# Fitting a nanobody to a greasy, polar-edged site on riboflavin kinase

A site that mixes hydrocarbon side chains with charges and exposed backbone poses an awkward problem: a binder has to cover the greasy surface without stranding polar groups away from water. The target here, riboflavin kinase from a Bacteroidales bacterium, presented such a site. Nothing was measured, and all structures and outcomes below were computed predictions.

Target sequence: MERISPGPINFLFIFTVAAPKGRPEEIMEKTTENQVYAGARLLAESGAVREAGRLLGHAVFVEGLVVEGNHIGRTLGYPTANLRLAGHEQIIPAQGVYVGMVKVGGHWYESMVNIGIRPTLDLEHVTIEAHLFDFNEDIYGEPISIHFLDRIRDEMRFPSLGALKDQLQKDRSESLQRLRAFNLQPKAAEEIIFLKKEGN

Starting nanobody: QVQLVESGGGLVQAGGSLRLSCGASGTTISSYDFGWYRQASGKQRELVASIYRDGSTNYADSVKGRFTISRDNAKNTVYLQMNSLKPEDTAVYYCKALYQVPWNSLSYWGQGTQVTVSS

A model of the two together, with the target as the first chain:
């Protein structure tokens, strides 16, 4: 993590006037971890999930339950799973379309994900919708986690199903291309760890 | 192209009843959510009743127990049965269809039908 390097710029020597009591190394380590987490949150909330993941050492992710299967999306060739967030505090990336990895049913799937605002009959709602590549199972009600690797574009509105389908095909191609750039390893079944690609 | 046409509005005495219809063309309605909205003169349009593709319904407090929304997928039509009408129910009533698709929502409005409740 280059901005929070193991050899800090001696922040303790310059700015320790309000440091809490305790051993300096433990306080500095906890303060550094808080600063890393706060920095990652800001990056992810701006849409910079790849940078946030590098800072954290693992992909930014959200978890919850699948609350709607995408029966209509099947006719477009893009069934989706809608996520209802679990009740705990989570970092929610900015609105946009992302490439990611999804865990459901004990298995990992390559995916693309939309975070957006959708009108309903009475309100607008933030939605998190995932399309799992090469996947066609009904997972309504299952626990799911969505791990964000990179942001591929801003959210767009489409005047027709044809225009939407064309863009989804482009999004899939872009997602697959970007996935080739990652060397991924699941950790403890709940995290995606970014590994350096051999032969840089 | 999806089109919605409302009918069944008119003039009615307080305490009376009307049944509004929203006929859809250009699609079948089984995958759509529908809402009835109303807009009184000088006021914002408000949702009064909704019916989802799974058949579940919701109502504004001001119409609960008096209005019933229903759908007949075979007739491609959504209805609003309005009973015990009050002068406060006077408005233009609109039907809205909502179609949720991946990464998007498509919505369609009817042109509206006037309901006038006299005291």
């Amino acid at each position: 993590m280059e901005r929070i390097s193991p050899g800090p710029i001696n922040f303790l020597f310059i700015f320790t006037v309000a440091a809490p009591k305790g051993r300096p190394e433990e306080i500095m380590e906890k303060t550094t971890e808080n600063q890393v987490y706060a920095g990652a949150r800001l990056l992810a909330e701006s849409g910079a999930v790849r940078e946030a993941g590098r800072l954290l050492g693992h992909a930014v992710f959200v978890e919850g339950l699948v609350v709607e299967g995408n029966h209509i999306g099947r006719t477009l060739g893009y069934p989706t799973a809608n996520l209802r967030l679990a009740g705990h505090e989570q970092i929610i990336p900015a609105q946009g379309v992302y490439v990611g990895m999804v865990k459901v049913g004990g298995h990992w799937y390559e995916s693309m994900v939309n975070i957006g605002i959708r009108p309903t009959l009475d309100l607008e709602h933030v939605t998190i919708e995932a399309h799992l590549f090469d996947f066609n199972e009904d997972i309504y009600g299952e626990p799911i986690s969505i791990h964000f690797l990179d942001r591929i574009r801003d959210e767009m509105r489409f005047p027709s199903l044809g225009a939407l389908k064309d863009q989804l095909q482009k999004d899939r191609s872009e997602s697959l291309q970007r996935l080739r750039a990652f060397n991924l390893q699941p950790k403890a079944a709940e995290e995606i760890i970014f590994l350096k690609k051999e032969g840089n | 192209q999806v089109q919605l046409v409302e009918s069944g509005g008119g003039l009615v005495q307080a305490g009376g009843s009307l049944r509004l219809s929203c006929g859809a063309s250009g699609t079948t309605i089984s995958s759509y959510d529908f809402g009835w909205y109303r807009q009184a003169s000088g006021k914002q349009r408000e949702l009064v009743a909704s019916i989802y593709r799974d058949g579940s319904t919701n109502y504004a407090d001001s119409v609960k127990g008096r209005f019933t929304i229903s759908r007949d997928n075979a007739k491609n039509t959504v209805y609003l049965q309005m009973n015990s009408l009050k002068p406060e129910d006077t408005a233009v009533y609109y039907c809205k269809a909502l179609y949720q698709v991946p990464w998007n929502s498509l919505s369609y409005w009817g042109q509206g039908t006037q309901v006038t409740v006299s005291s």

Numbering runs sequentially along each chain, without an antibody scheme. At the start, the nanobody's CDR3 lay across the site, with its Trp103 against the target's strands, while its Asp33, Tyr37, Leu47 and Tyr52 gathered around target Leu121. Each trial mutated the template, meaning the best design up to that point.

## Trial 1: S105D

S105D was predicted to impair binding. In CDR3, Ser105 had rested against target Pro119, and aspartate did the same without finding a charged partner. Nanobody Leu98 also lost target Leu121, and nanobody Pro102 lost target Asn70. The carboxylate may have given up some hydration for nothing in return.

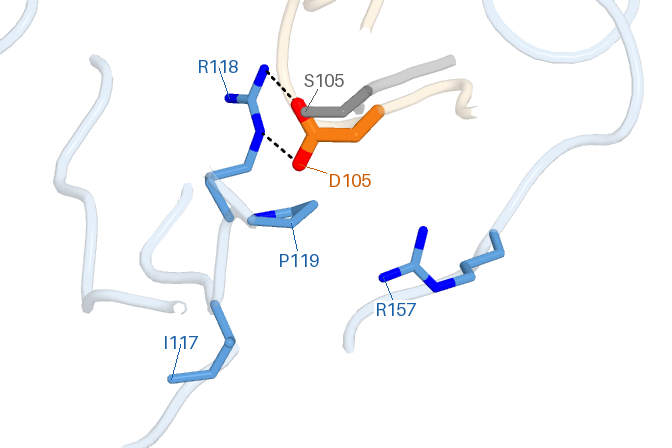
S105D near target Arg118, Pro119 and Arg157, with the old side chain gray, the new one orange and target residues blue. Here and below, any dashes link polar atoms that lie close in one sampled model; some don't hold up in repeat predictions, and the text doesn't count them.

## Trial 2: W103I

With W103I, predicted binding was severely impaired. Trp103 had packed against target Thr80, Val97, Met112, Val113, Asn114, His131 and Leu168, while its backbone hydrogen-bonded to Arg118 and Glu129. The mutant could not be placed reliably. Isoleucine is hydrophobic too, but was probably too short and branched to stand in for a flat ring.

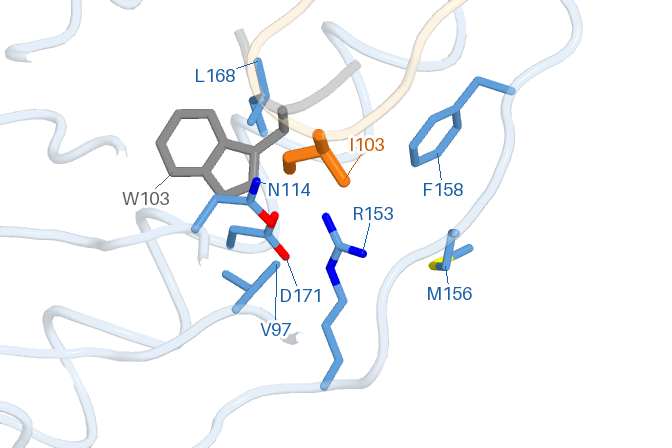
W103I among target Val97, Asn114, Phe158 and Leu168.

## Trial 3: S50V

S50V, in CDR2, impaired binding in the model. Ser50 had only grazed target Leu121, and with valine no dependable binding mode emerged. So marginal a contact does not explain the loss.

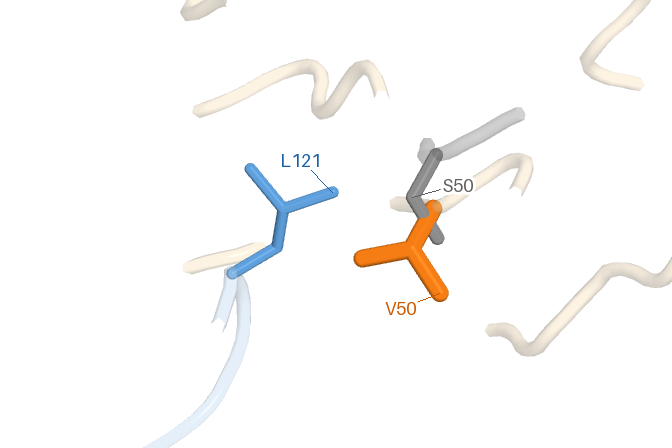
S50V beside target Leu121.

## Trial 4: Y52H+N104D+L106E

Together, Y52H+N104D+L106E were predicted to impair binding. His52 did not keep the tyrosine's hold on target Leu121. Asp104 preserved the asparagine's packing and hydrogen bond with target Phe158 and added contact with Arg157. Glu106 gave up the leucine's contact with target Leu161, merely brushing Arg157 and Phe158, and three other CDR3 contacts vanished. Lost hydrophobic packing was a plausible cause, though no single mutation could be blamed.

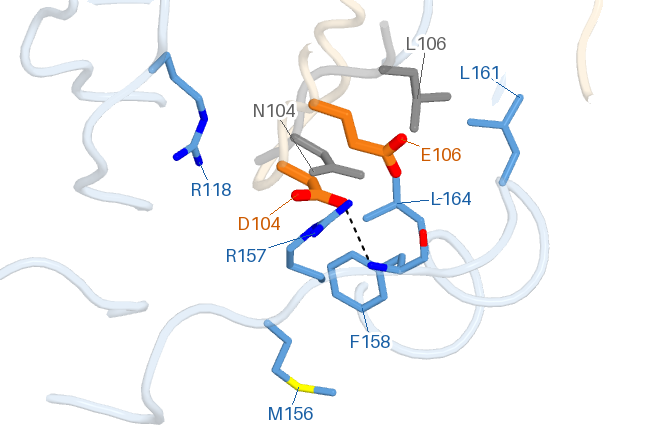
N104D+L106E near target Arg157, Phe158 and Leu161.

## Trial 5: N104V

N104V left predicted binding essentially unchanged. Valine dropped the hydrogen bond to the backbone of target Phe158, but packed against Phe158 and Leu164 and bonded to Arg118 through its own backbone. Neighboring CDR3 residues gained a few contacts and lost one. The exchanges apparently balanced out, and the template kept Asn104.

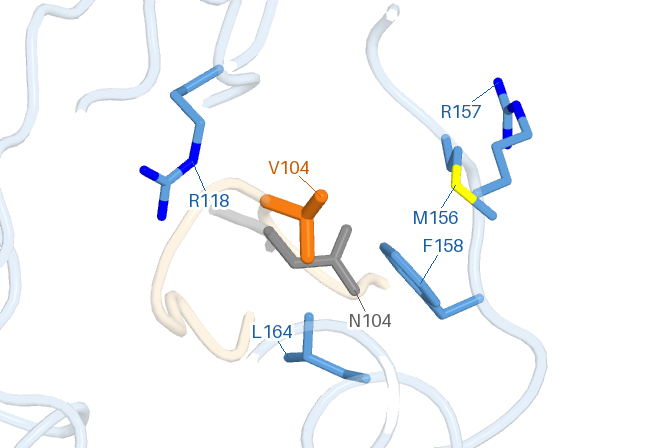
N104V near target Arg118, Phe158 and Leu164.

## Trial 6: L106F

L106F was predicted to improve binding. The CDR3 leucine had touched only target Leu161, whereas phenylalanine also reached Ser160. The broader ring probably covered more of the spot where this target loop enters a helix, while remaining nonpolar. This design became the template.

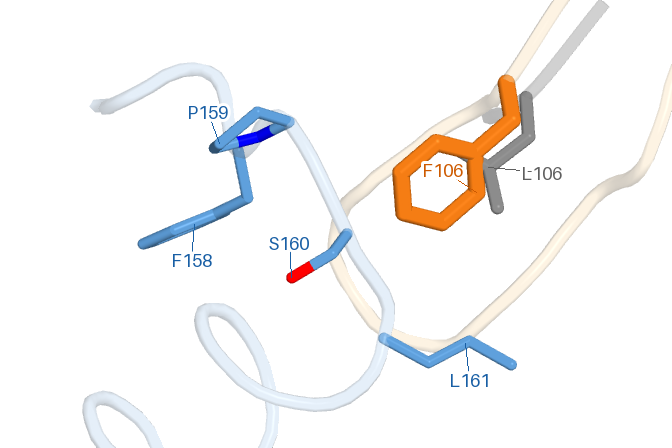
L106F against target Ser160 and Leu161.

## Trial 7: W103H

W103H came with a large predicted impairment of binding. Histidine kept the backbone hydrogen bond to target Glu129 and the packing against Asn114 and Leu168, but lost Val97, Met112, Val113 and Asp171. Aromaticity alone seemed insufficient: this small, polar ring probably left the hydrophobic part of the pocket unfilled.

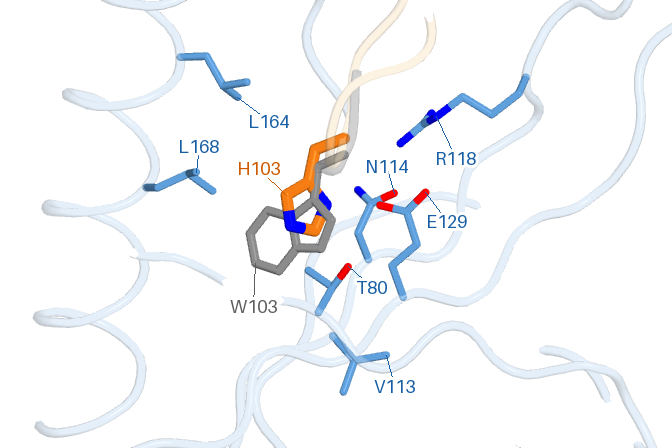
W103H near target Val113, Asn114, Glu129 and Leu168.

## Trial 8: G35S+S105D+F106Y

The model had G35S+S105D+F106Y impairing binding sharply. In the template, Gly35 of CDR1 had just skimmed target Leu121, Ser105 had met Pro119, and Phe106 had covered Ser160 and Leu161. The variant had no trustworthy placement. All three mutations added polarity beside nonpolar target residues, but their effects could not be separated.

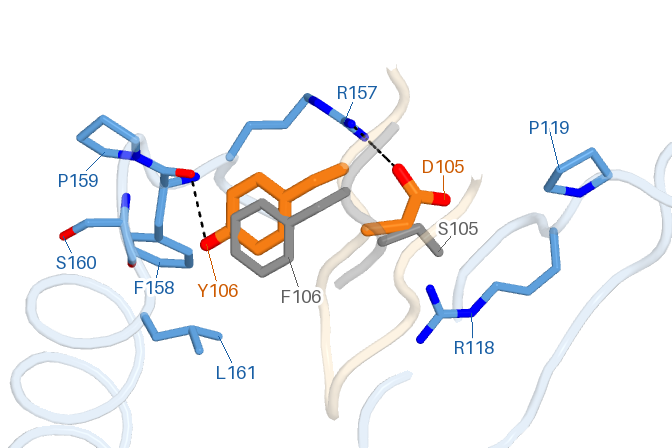
S105D+F106Y near target Pro119, Arg157, Ser160 and Leu161.

## Trial 9: W103F

W103F improved predicted binding. Phenylalanine kept nearly all of the tryptophan's partners, losing target Asp171 but picking up Thr80 and a backbone hydrogen bond to Arg118. Around it, nanobody Pro102 traded target Thr80 for Tyr78, nanobody Asn104 bonded to the backbone of target Met156, and nanobody Phe106 reached target Phe158. A compact, wholly nonpolar ring may have filled the pocket while letting the loop settle better. The template now carried W103F+L106F.

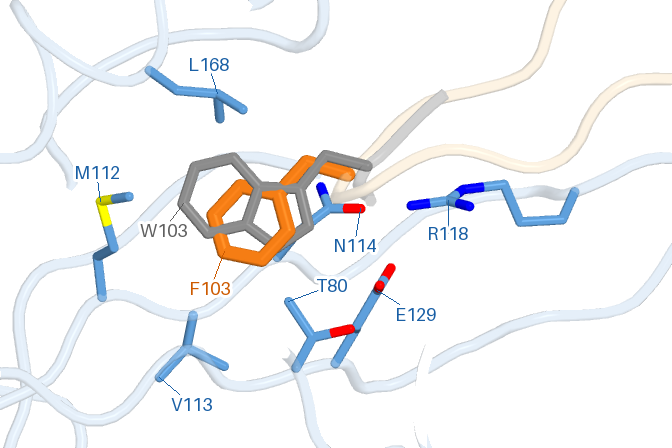
W103F among target Thr80, Met112, Val113, Asn114 and Leu168.

## Trial 10: Q100N

Predicted binding was impaired by Q100N. In CDR3, Gln100 had hydrogen-bonded to the backbone of target Pro119. Asparagine lost that bond and instead contacted target Asn70 through its backbone, while nanobody Ser105 slipped off Pro119. The same amide, on a chain one carbon shorter, apparently could not span the gap.

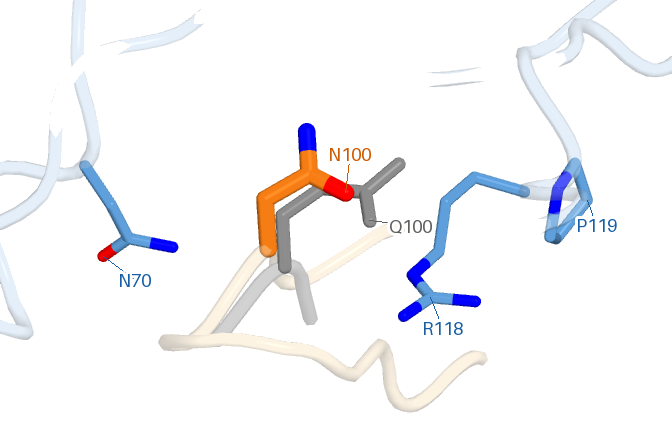
Q100N near target Asn70, Arg118 and Pro119.

## Trial 11: N104I

N104I was predicted to impair binding greatly. Asn104 had bonded to the backbone of target Met156 and packed against Phe158 and Leu164, but the isoleucine variant gave no credible complex. Since valine had been tolerated, lost polarity was an incomplete explanation. The extra carbon may have crowded the space, or the two intervening mutations may have changed what fitted.

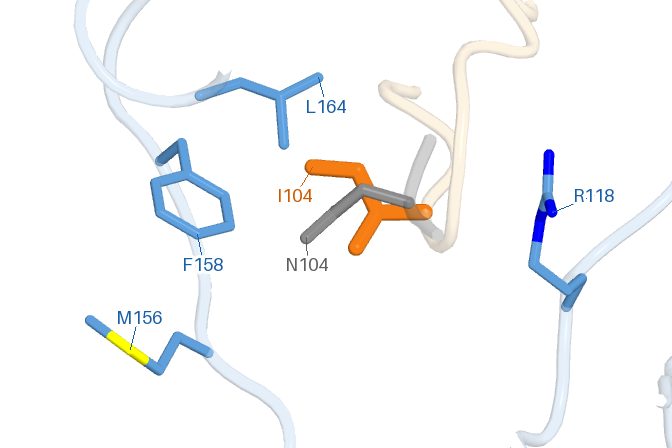
N104I near target Met156, Phe158 and Leu164.

## Trial 12: S50K

S50K made no real difference to predicted binding. Like serine in this template, lysine packed against target Leu121, and it added a salt bridge to Asp122. However, nanobody Leu47 and Tyr52 both lost Leu121, which may have canceled the gain. Ser50 stayed.

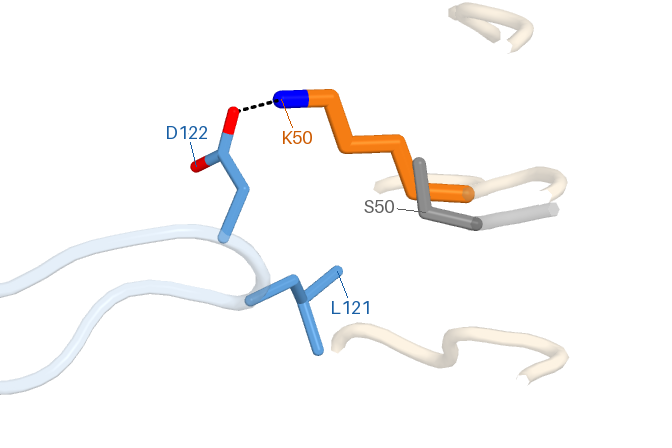
S50K beside target Leu121 and Asp122.

## Trial 13: V101N

V101N strongly impaired binding in the prediction. Val101 in CDR3 had packed against target Leu161 and Leu164, with a backbone hydrogen bond to Asn70. The mutant's position on the target was uncertain. An amide facing two leucines would probably shed water without gaining hydrogen bonds.

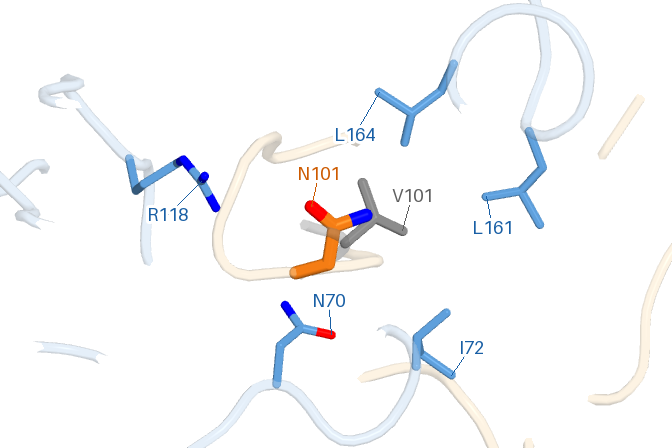
V101N laid onto the earlier design's pose, near target Asn70, Leu161 and Leu164.

## Trial 14: V101Q

For V101Q, the predicted impairment of binding was also large. Glutamine offered more reach toward the target leucines that valine had touched, yet again no convincing complex formed. Two amides of different lengths faring so poorly suggested that this position needed nonpolar character.

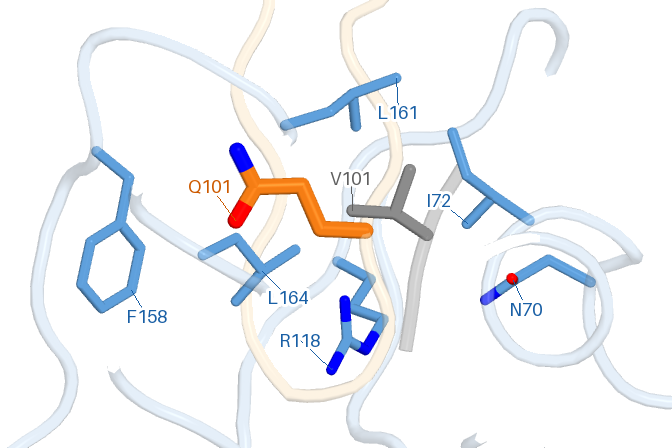
V101Q near target Ile72, Leu161 and Leu164.

## Trial 15: F103Y

F103Y was expected to impair binding. Tyrosine kept most of the ring's contacts and hydrogen-bonded to the backbone of target Met112, but lost Val97 and its own backbone bond to Arg118. Nanobody Gln100 gained a bond to Arg118, and nanobody Pro102 regained target Thr80. Even so, accommodating the hydroxyl seemed to cost more than these contacts repaid.

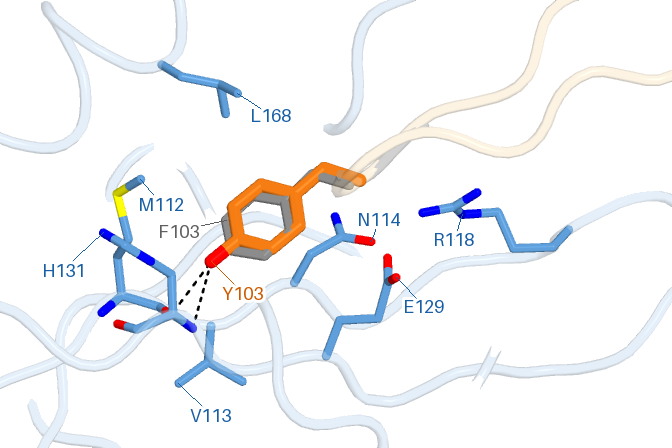
F103Y near target Met112, Asn114, Arg118 and Glu129.

## Trial 16: Y99L+N104S+S105D

Y99L+N104S+S105D was predicted to improve binding and became the template. Leu99 kept the tyrosine's contact with target Ile72 but released Leu161, as did nanobody Val101. Ser104 retained target Phe158 while giving up Met156 and Leu164. Asp105 kept target Pro119, added Arg118, and formed both a salt bridge and a backbone hydrogen bond with Arg157.

Unlike in trial 1, the aspartate had a charged partner. The smaller neighbor at 104, or the two phenylalanines acquired since, may have allowed that pairing, but the gain could be credited only to the three mutations together.

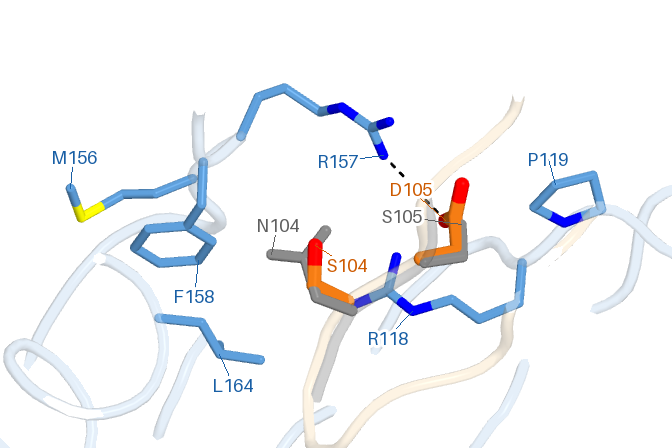
N104S+S105D near target Arg118, Pro119, Arg157 and Phe158.

## The resulting design

The best design overall carried Y99L+W103F+N104S+S105D+L106F, all in CDR3. It was predicted to bind far better than the starting nanobody, although confidence in the modeled interface was only moderate.

Final nanobody: QVQLVESGGGLVQAGGSLRLSCGASGTTISSYDFGWYRQASGKQRELVASIYRDGSTNYADSVKGRFTISRDNAKNTVYLQMNSLKPEDTAVYYCKALLQVPFSDFSYWGQGTQVTVSS

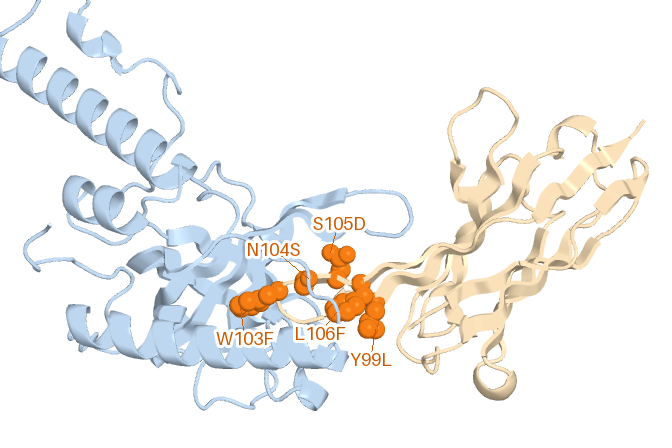
The final complex, with the target pale blue, the nanobody pale orange and the side chains that differ from the start as orange spheres.

## What this target wants from a binder

The predictions favored a hydrophobic CDR3 core with polar groups at its edges. Nanobody position 103 did best with phenylalanine in the pocket lined by target Val97, Met112, Val113 and Leu168. Tryptophan and tyrosine were poorer, and histidine and isoleucine much poorer. Position 101 favored nonpolar valine near target Leu164, and position 106 favored phenylalanine over target Phe158, Ser160 and Leu161.

At the edges, nanobody position 100 favored glutamine's reach to the backbone of target Pro119. Position 104 accepted asparagine, valine or, in combination, serine. Aspartate at 105 belonged to an improved design only when it paired with target Arg157, alongside leucine at 99 and serine at 104. Nanobody Pro102 and the cluster around target Leu121 remained part of the interface, though few of those residues were varied.

The predictions argued against amides at 101, isoleucine at 104 and valine at 50, and against assuming that a new hydrogen bond or salt bridge will help when it displaces hydrophobic packing.